The target is a protein from Gammaproteobacteria in glycosyltransferase family 25, a class of enzymes that transfer sugars onto acceptor molecules. The sequence shown may be one domain of it.

Target sequence: MRNLKSIYILSVKGSPRQANFKTFPFKYSFFYAISLDQLDVFDDDASFNKYKRIVRNTEKSCTLSHISIAKDFLGKNHDWLIILEDDAVIVGDFEKLLSSLDNHKFNRPTALIIGHSKTDPRFSIVQRLKQPLYNPFYIGDFRFGKKEVNYIGTVSYILNYPAAQILAKMDRPYWVADDWIEIEKKGINVFHIEENIIYENLDGVSSTGNKVYIRHDIYKKPISNIMSIIYHQVKFFLKEKCHF

The site combines three surfaces: a helix running from Leu64 to Lys76, a strand at Phe30 to Tyr32, and loops that include Gln38, Asp40, Val41 and Arg172. Greasy side chains lie beside charged ones, so a binder needs both hydrophobic cover and well-placed polar groups.

The binder is a nanobody, numbered sequentially along its chain.

Starting design: QVQLVESGGGLVQAGGSLRLSCAVSGRTAFLRALGWFRQAPGKEREFVAGINTNNGETYVADSAKGRFTISRDNAKNSVYLQMDSLKPEDTALYYCAAGNYASEEKAYNPSGWDYWGQGTQVTVSS

Folding the sequences together gives this model.
Amino acid sequence: MRNLKSIYILSVKGSPRQANFKTFPFKYSFFYAISLDQLDVFDDDASFNKYKRIVRNTEKSCTLSHISIAKDFLGKNHDWLIILEDDAVIVGDFEKLLSSLDNHKFNRPTALIIGHSKTDPRFSIVQRLKQPLYNPFYIGDFRFGKKEVNYIGTVSYILNYPAAQILAKMDRPYWVADDWIEIEKKGINVFHIEENIIYENLDGVSSTGNKVYIRHDIYKKPISNIMSIIYHQVKFFLKEKCHF
Amino acid sequence: QVQLVESGGGLVQAGGSLRLSCAVSGRTAFLRALGWFRQAPGKEREFVAGINTNNGETYVADSAKGRFTISRDNAKNSVYLQMDSLKPEDTALYYCAAGNYASEEKAYNPSGWDYWGQGTQVTVSS
């Protein structure tokens, strides 16, 4: 059974980063981020109660933009929504992943995270050791499962139709876009790809301007990274071997 | 939660021009489409023109093609219908409309639009 797919590139109107997609070999649409003067649908009080901080206007725009893409996707009546941000760098076999979705169906609302915004792909092995994959399954040759992580960005992910419906119904969002734990509470099963196939471009070119990203600095904090790996690997072993 | 207020209607001679305005207010971030419909006496409400609020693409009904232009002012949150070369058969009550979903295939159907204004009368004399 063949599944229809919608690919959206989230960008800012007039951004030079749209040129990065001139040779992109898939059918796609640009979606332009919600203007910073249109944020009144965002629930500031609920957001403050949850995060105990003032969420930045660019963070609100990001949440509203991802919800707006879901709303637009429902009008197309396709099976899979694929979102990339305009600073996405494809490092894996994106075409093979999309083809693997043709024969796969989730009956429940599902999100598949295939990208990571907060790390350099050159350090992907450290990331995998710190973020082990629980309850794995396959979509084609790609392993997916649960990871105990949050706030890893929204550079690329995939929603099935029921998951897009859940997001599209949100009238007063209060969460930051990459709060995947909060999104799971809305009834969307969130799974992570074992090896990310998309990363955010960390060279300082972003749709929000000169935003400074915290990079994984393995060379400056080697002991902290080793201890984190040990902690997560021990936890993973106990959880998998103890069958709780 | 979205309000639409039309203005700019009136009486004009055939061959003349009018510019309709629609002020859009409320929680508008999730609107995907803005447009104009019209209803002449004894006729059904018909689509005139629409615009996608995200990418700016426009759609104009065949009866208005080449004569009417839809445009949008993002700063004023307003949508406009420039009507040129007006004919007596353009006489109708013109409605501003807004929708939560953009679909070219459903644009002609009034049921695909979620919010409506009160209408502004356009009368074209011969």
């Amino acid at each position: 059974m063949r599944n229809l797919k919608s690919i959206y590139i989230l960008s800012v109107k007039g951004s030079p980063r749209q040129a990065n997609f001139k040779t992109f070999p898939f059918k796609y649409s640009f979606f332009y981020a919600i203007s910073l003067d249109q944020l009144d649908v965002f629930d500031d009080d609920a957001s403050f109660n949850k995060y105990k901080r003032i969420v930045r206007n660019t963070e609100k725009s990001c949440t509203l933009s991802h919800i707006s893409i879901a709303k637009d996707f429902l009008g197309k009546n396709h099976d899979w929504l694929i979102i990339l941000e305009d600073d996405a760098v494809i490092v894996g076999d994106f075409e093979k992943l999309l083809s693997s979705l043709d024969n796969h169906k989730f009956n429940r609302p599902t999100a598949l995270i295939i990208g990571h915004s907060k790390t350099d792909p050159r350090f992907s092995i450290v990331q995998r050791l710190k973020q082990p994959l629980y309850n794995p399954f396959y979509i084609g040759d790609f392993r997916f499962g649960k990871k105990e992580v949050n706030y890893i960005g929204t550079v690329s992910y995939i929603l099935n139709y029921p998951a897009a419906q859940i997001l599209a119904k949100m009238d007063r969002p209060y969460w930051v876009a990459d709060d995947w734990i909060e999104i799971e509470k809305k009834g969307i099963n969130v799974f992570h790809i074992e090896e990310n196939i998309i990363y955010e471009n960390l060279d300082g070119v972003s749709s929000t301007g000169n935003k400074v990203y915290i990079r994984h600095d393995i060379y400056k904090k080697p002991i902290s990274n080793i201890m984190s790996i040990i902690y997560h690997q021990v936890k993973f072993f106990l959880k998998e071997k103890c069958h709780f | 939660q979205v309000q639409l207020v039309e203005s700019g209607g009136g009486l004009v001679q055939a061959g003349g021009s009018l510019r309709l305005s629609c002020a859009v207010s409320g929680r508008t971030a999730f609107l995907r489409a803005l447009g104009w419909f019209r209803q002449a006496p004894g006729k059904e409400r018909e689509f005139v023109a629409g615009i996608n609020t995200n990418n700016g693409e426009t759609y104009v009904a065949d009866s208005a093609k080449g004569r009417f232009t839809i445009s949008r002012d993002n700063a004023k949150n307003s949508v406009y219908l420039q009507m040129d070369s007006l004919k007596p058969e353009d006489t109708a009550l013109y409605y501003c409309a807004a929708g939560n979903y953009a679909s070219e295939e459903k644009a002609y159907n009034p049921s695909g639009w979620d919010y409506w204004g009160q209408g502004t009368q356009v009368t074209v004399s011969s």

In its first loop (CDR1), Phe30 sits against target Val41, Leu64, Ile67 and Lys71, flanked by Arg27 and Ala29. In CDR2, Asn54 meets target Phe31 and Tyr32. In CDR3, Tyr101 covers target Lys71 and Leu74. The parent is always the best design so far, and each trial edits it. Structures and outcomes alike are computed, judged from a model's view of the interface and never measured at the bench.

**Trial 1: position 30**

Logged: phenylalanine 30 to lysine. Predicted affinity for the target: worsened. The parent stands. Its CDR1 Phe30 nestles among target Val41, Leu64, Ile67, Lys71, Asp171 and Pro173. The model cannot place the lysine reliably, so its new contacts are unknown. A likely reason is that a charged chain is a poor substitute for an aromatic ring on a largely greasy surface.

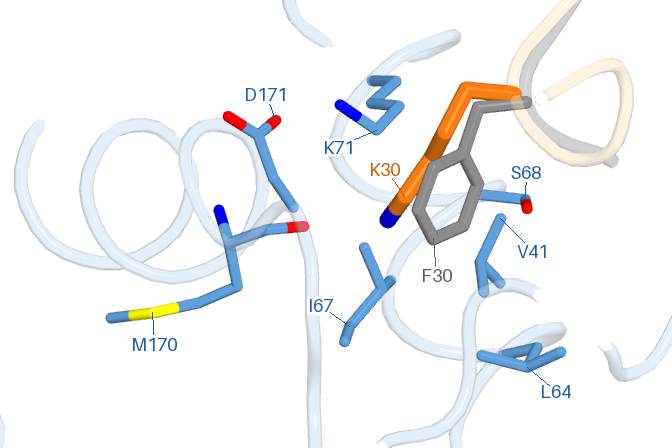
Phenylalanine 30 to lysine, old side chain gray and new one orange, laid onto the earlier design's pose with target residues including Val41, Leu64, Ile67 and Lys71 in blue. These views use one predicted model apiece and draw its polar contacts as dashes; the text follows the consensus of the predictions, so the two can differ.

**Trial 2: positions 27 and 30**

Engineered into the parent together, arginine 27 to glutamine and phenylalanine 30 to valine are predicted to loosen binding to the target. The parent is kept. Its Arg27 lies against target Val41 and Arg172, close to the latter's like charge, while Phe30 fills the neighboring greasy patch. Neither replacement has a dependable modelled position. Valine is probably too small to cover what phenylalanine covers, though the pair cannot be separated.

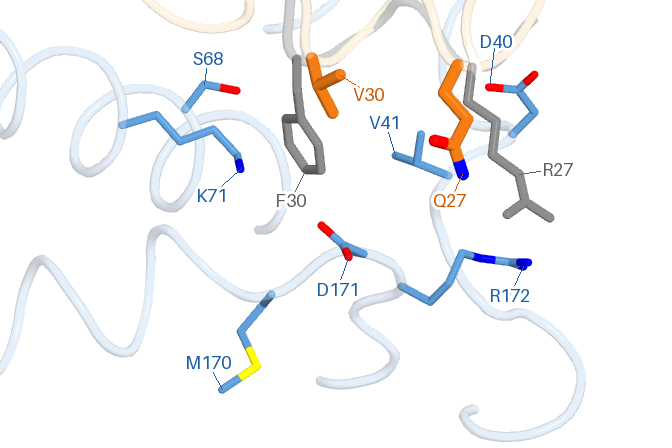
Arginine 27 to glutamine and phenylalanine 30 to valine, laid onto the earlier design's pose near target Asp40, Val41, Lys71 and Arg172.

**Trial 3: positions 26 and 29**

Annotation for glycine 26 to asparagine with alanine 29 to threonine: predicted affinity-reducing. The parent is unchanged. In it, CDR1 Gly26 only grazes target Asp40, and Ala29 rests on target Gln38 and Val41. The model gives no trustworthy placement for either new residue. Both are larger and more polar, which may disturb a close fit, but the contacts do not show which one matters.

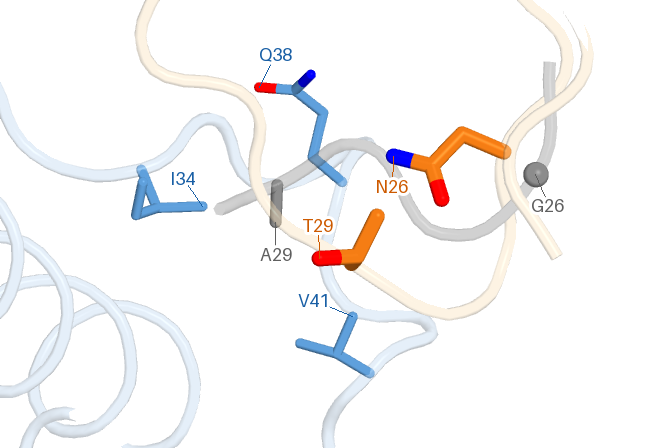
Glycine 26 to asparagine and alanine 29 to threonine, laid onto the earlier design's pose beside target Ile34, Gln38 and Val41.

**Trial 4: positions 32 and 100**

Logged: arginine 32 to leucine and asparagine 100 to proline. Predicted affinity for the target: improved, by a large margin. This double variant becomes the parent. Arg32, in CDR1, makes only marginal contact with the target; Leu32 settles against target Phe31, Ser68 and Asp72. In CDR3, Asn100 has no lasting contact, whereas Pro100 lies on target Lys71. Nearby, the binder's Phe30 gains target Ser68, Asn55 gains Tyr32 and Tyr101 gains Gly75. The added nonpolar contact plausibly helps, but the two edits share the credit.

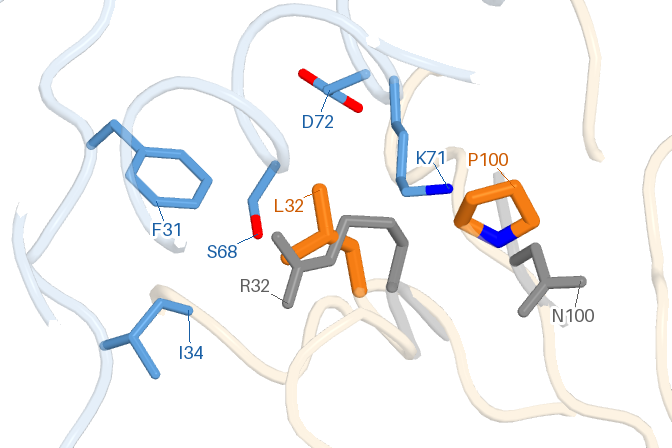
Arginine 32 to leucine and asparagine 100 to proline, with target Phe31, Ile34, Ser68, Lys71 and Asp72.

**Trial 5: position 54**

Engineered into the parent, asparagine 54 to tyrosine is predicted to loosen binding to the target severely. The parent stays. Its CDR2 Asn54 touches target Phe31 and Tyr32, and its side chain hydrogen-bonds to the backbone of Tyr32. The tyrosine cannot be placed with confidence. It is much bulkier and lacks asparagine's amide, so it may neither fit nor replace that bond.

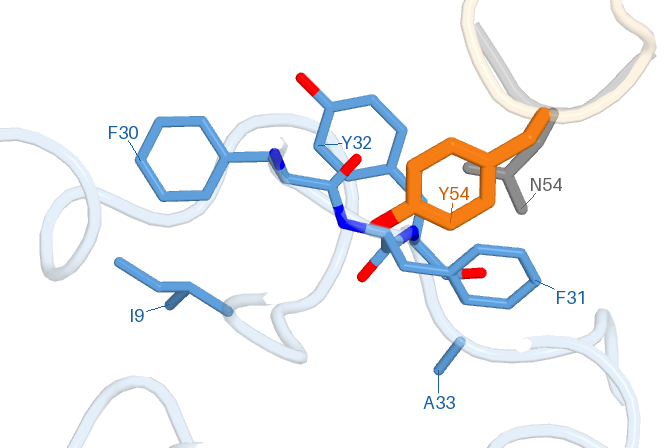
Asparagine 54 to tyrosine, laid onto the earlier design's pose near target Phe30, Phe31 and Tyr32.

**Trial 6: position 30**

Annotation for phenylalanine 30 to leucine: predicted affinity-reducing. The parent is retained. Leu30 still covers target Val41, Leu64 and Lys71 but gives up Ile67, Ser68, Asp171 and Pro173. In CDR3, the binder's Ala102 loses its backbone hydrogen bond to target Asp72, while Ser103 gains contact with Gly75. Leucine is hydrophobic but smaller than phenylalanine, which fits the reduced coverage.

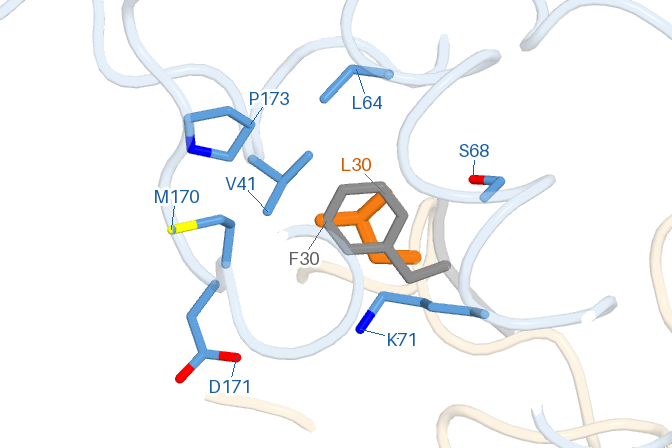
Phenylalanine 30 to leucine, among target Val41, Leu64, Ser68, Lys71 and Pro173.

**Trial 7: positions 54, 100, 101 and 105**

Logged: asparagine 54 to tryptophan, proline 100 to glutamate, tyrosine 101 to arginine and glutamate 105 to tryptophan. Predicted affinity for the target: worsened, by a large margin. The parent remains. Three of the edits replace residues in contact: Asn54 at the target strand, Pro100 on target Lys71, and Tyr101 on target Lys71, Leu74 and Gly75. Glu105 has no steady contact to lose. None of the new side chains is reliably placed. Putting arginine beside target Lys71 may add repulsion, but blame cannot be divided among four edits.

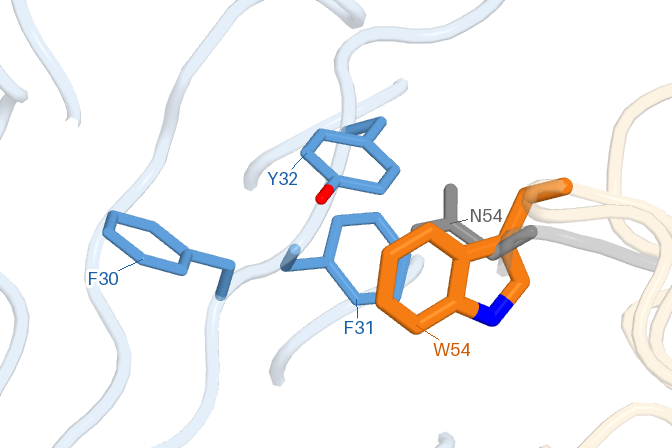
Asparagine 54 to tryptophan, beside target Phe30, Phe31 and Tyr32.

**Trial 8: position 26**

Engineered into the parent, glycine 26 to arginine is predicted to loosen binding to the target. The parent carries on. Arg26 forms a salt bridge with target Asp40, where Gly26 has only a glancing contact. The binder's Arg27, however, leaves target Asp40, Val41 and Arg172 for a salt bridge with Asp37 and contact with Gln38, and Thr28 gains a backbone hydrogen bond to Gln38. Perhaps the new charge pairs do not repay the disturbance to the neighboring arginine.

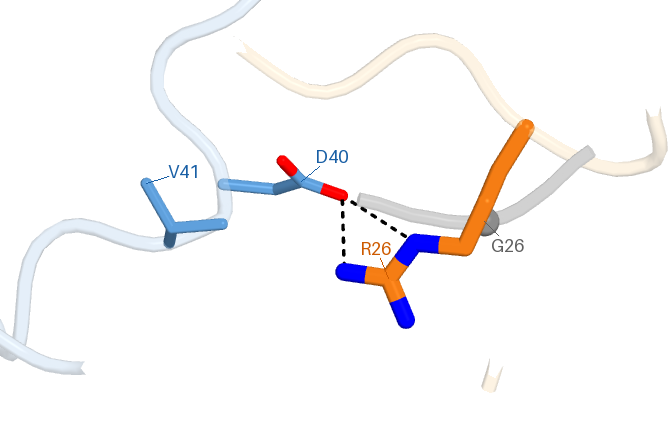
Glycine 26 to arginine, with target Asp40 and Val41.

**Trial 9: positions 26 and 28**

Annotation for glycine 26 to asparagine with threonine 28 to phenylalanine: predicted affinity-reducing. The parent holds. Asn26 finds no steady contact. Phe28 reaches target Val41 but forfeits the hydrogen bond that Thr28 makes to target Gln38. The binder's Arg27 again swaps its contacts with Asp40 and Val41 for a salt bridge with Asp37, and Ala29 gains Ile34. The lost polar contact may outweigh the added greasy one, although the edits are not isolated.

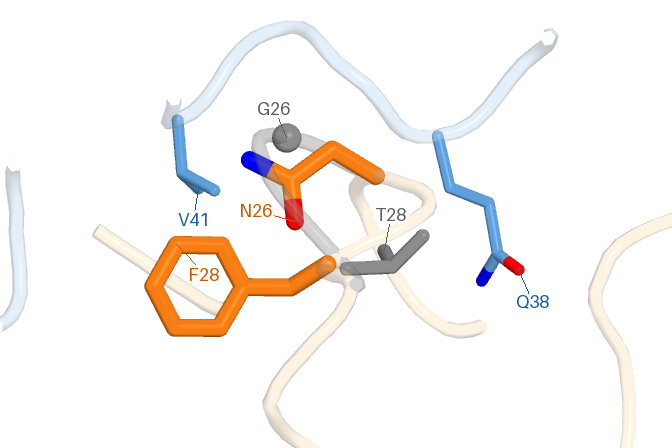
Glycine 26 to asparagine and threonine 28 to phenylalanine, with target Gln38 and Val41.

**Trial 10: positions 30 and 32**

Logged: phenylalanine 30 to leucine and leucine 32 to phenylalanine. Predicted affinity for the target: worsened, by a large margin. The parent stands. Its Phe30 and Leu32 cover adjoining parts of the target, the latter touching Phe31, Ser68 and Asp72. Neither replacement has a confident position. The swap keeps the same two side chains in exchanged places, which suggests that size must match location, not merely total hydrophobicity.

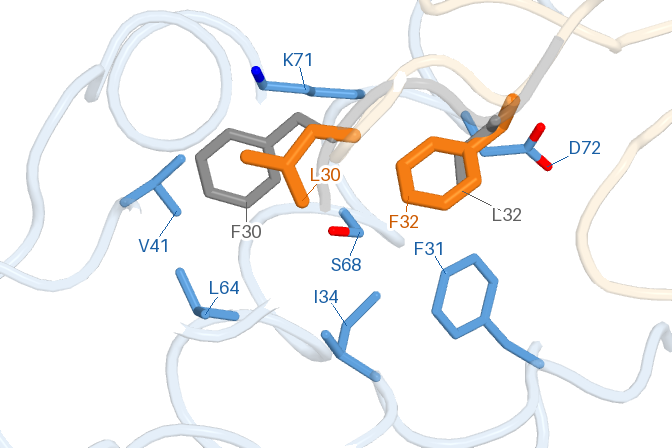
Phenylalanine 30 to leucine and leucine 32 to phenylalanine, around target Phe31, Val41, Leu64, Lys71 and Asp72.

**Trial 11: positions 27 and 30**

Engineered into the parent, arginine 27 to serine and phenylalanine 30 to tyrosine are together predicted to loosen binding to the target greatly. The parent is kept. Ser27 hydrogen-bonds to target Asp40 but loses the reach of Arg27 to Val41 and Arg172. Tyr30 preserves most of phenylalanine's contacts, losing only Pro173. The shorter residue at 27 and the added hydroxyl at 30 may both cost something; the contacts alone do not explain so large a drop.

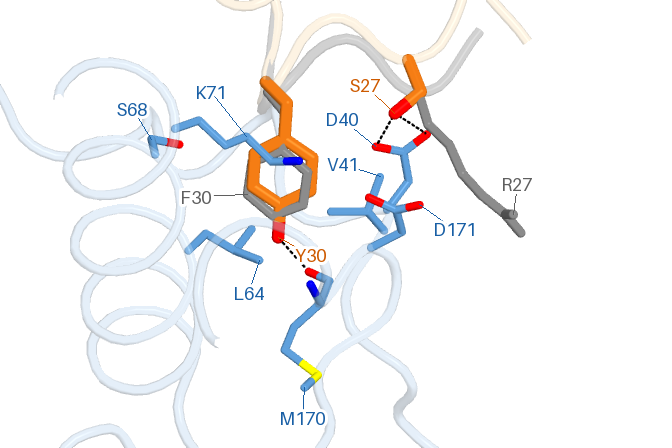
Arginine 27 to serine and phenylalanine 30 to tyrosine, with target Asp40, Val41, Leu64, Lys71 and Asp171.

**Trial 12: positions 26, 27, 32 and 106**

Annotation for glycine 26 to isoleucine, arginine 27 to tyrosine, leucine 32 to threonine and lysine 106 to glutamate: predicted strongly affinity-reducing. The parent is unchanged. It uses Arg27 at target Asp40, Val41 and Arg172, Leu32 at target Phe31, Ser68 and Asp72, and Lys106 at target Gly75. No replacement is placed dependably. Threonine is less greasy than leucine and may cover the target less well, but the edits cannot be told apart.

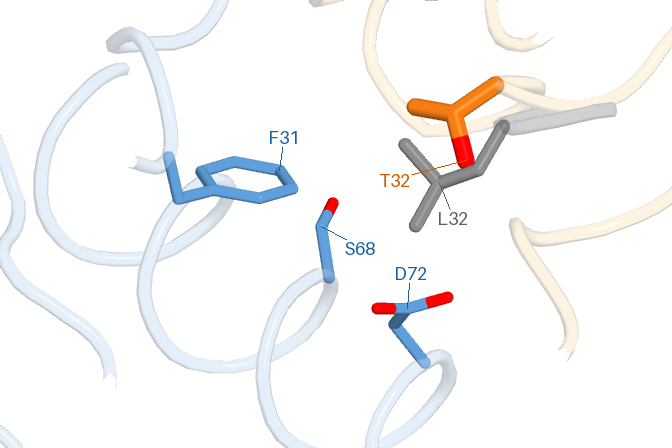
Leucine 32 to threonine, laid onto the earlier design's pose near target Phe31, Ser68 and Asp72.

**Trial 13: positions 30, 54, 100 and 101**

Logged: phenylalanine 30 to methionine, asparagine 54 to threonine, proline 100 to tyrosine and tyrosine 101 to phenylalanine. Predicted affinity for the target: worsened, by a large margin. The parent remains. All four edits fall on residues that touch the target, and none of the new side chains has a reliable pose. Methionine is hydrophobic but lacks phenylalanine's ring, one possible cost among several that cannot be separated.

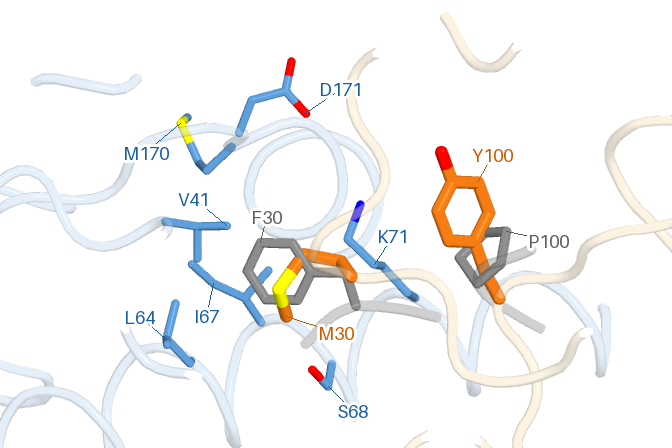
Phenylalanine 30 to methionine and proline 100 to tyrosine, near target Val41, Leu64, Ile67, Ser68 and Lys71.

**Trial 14: position 103**

Engineered into the parent, serine 103 to aspartate is predicted to preserve binding to the target, with about the same result. The parent is not replaced. In CDR3, Ser103 brushes target Asp72, while Asp103 lies against target Gly75. Trading one slight contact for another modest one is consistent with little change.

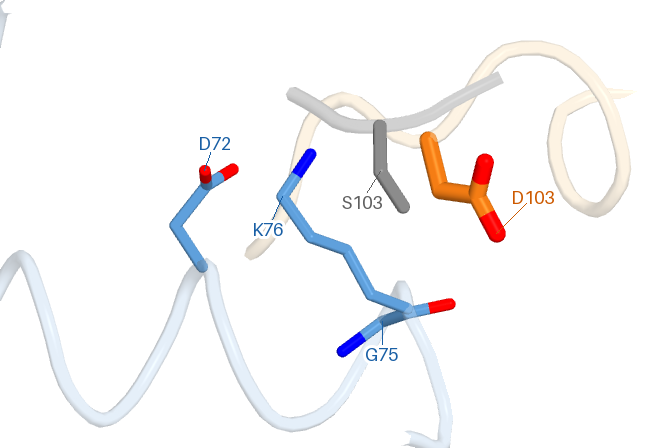
Serine 103 to aspartate, with target Asp72, Gly75 and Lys76.

**Trial 15: position 102**

Annotation for alanine 102 to serine: predicted affinity-enhancing. This variant becomes the parent. Ala102, in CDR3, makes a backbone hydrogen bond to target Asp72. Ser102 keeps it and adds a second from its side chain. A small hydroxyl next to an acidic residue is a likely source of the gain, and here the edit stands alone.

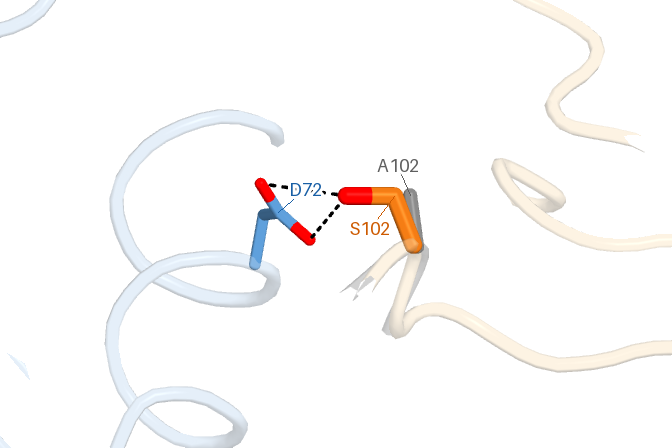
Alanine 102 to serine, facing target Asp72.

**Trial 16: positions 31, 103, 106 and 107**

Logged: leucine 31 to valine, serine 103 to aspartate, lysine 106 to asparagine and alanine 107 to isoleucine. Predicted affinity for the target: improved. This variant becomes the parent. Asn106 exchanges Lys106's contact with target Gly75 for a side-chain hydrogen bond to that residue's backbone. Asp103 sits near the like charge of target Asp72, an apparent drawback. Positions 31 and 107 have no steady target contact before or after. The binder's Thr28 also gains a backbone hydrogen bond to Gln38. The new polar bonds may help, but no single edit earns the credit.

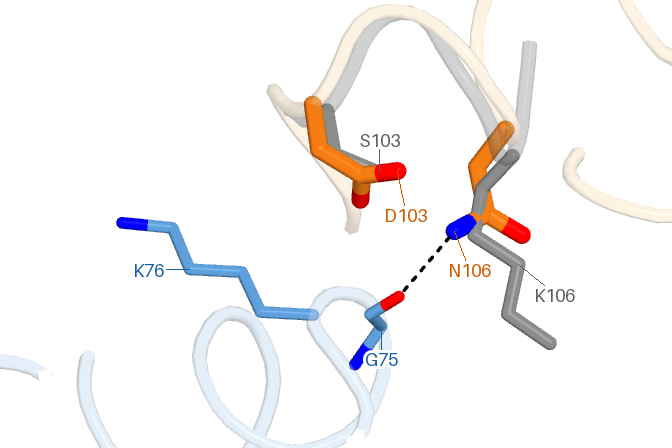
Serine 103 to aspartate and lysine 106 to asparagine, beside target Gly75 and Lys76.

The last parent is the best design overall, with predicted binding far better than the start.

Final design: QVQLVESGGGLVQAGGSLRLSCAVSGRTAFVLALGWFRQAPGKEREFVAGINTNNGETYVADSAKGRFTISRDNAKNSVYLQMDSLKPEDTALYYCAAGPYSDEENIYNPSGWDYWGQGTQVTVSS

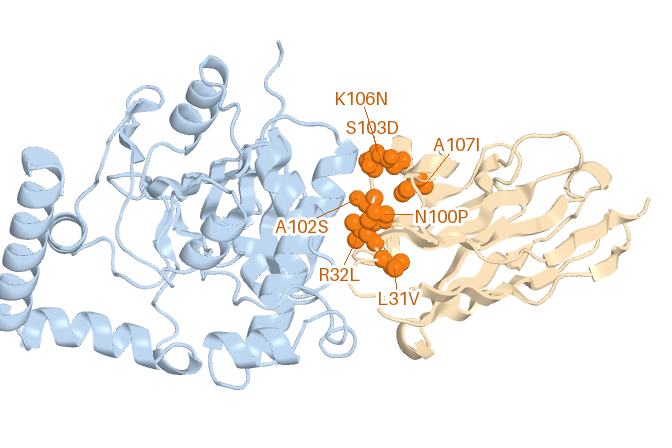
The whole final complex, target pale blue and binder pale orange, with the side chains that differ from the start as orange spheres.

**What this target wants from a binder**

The predictions favor a phenylalanine at binder position 30, set against target Val41, Leu64, Ile67 and Lys71. Leucine alone and lysine alone both rank worse, and valine, tyrosine and methionine do so in combinations. Beside it, leucine at 32 suits target Phe31 and Asp72; it arrives with proline 100, so their shares are unknown, and phenylalanine or threonine at 32 appears only in losing combinations.

At position 54, asparagine is favored for its compact side chain and its hydrogen bond to the backbone of target Tyr32. Tyrosine there is costly by itself. Tyr101 covers target Lys71, Leu74 and Gly75, and its replacements fare badly, though always alongside other edits. Serine at 102 is the clearest polar gain, pairing with target Asp72, while asparagine at 106 is promising but unproven alone.

Around positions 26 to 29, the predictions favor leaving glycine, arginine, threonine and alanine in place. Arginine at 26 ranks worse even with a new salt bridge, a reminder that an added contact can cost its neighbors. What to avoid, then, is charge or lost bulk at 30, excess bulk at 54, and crowding at 26. Whether any of these designs truly binds remains to be tested.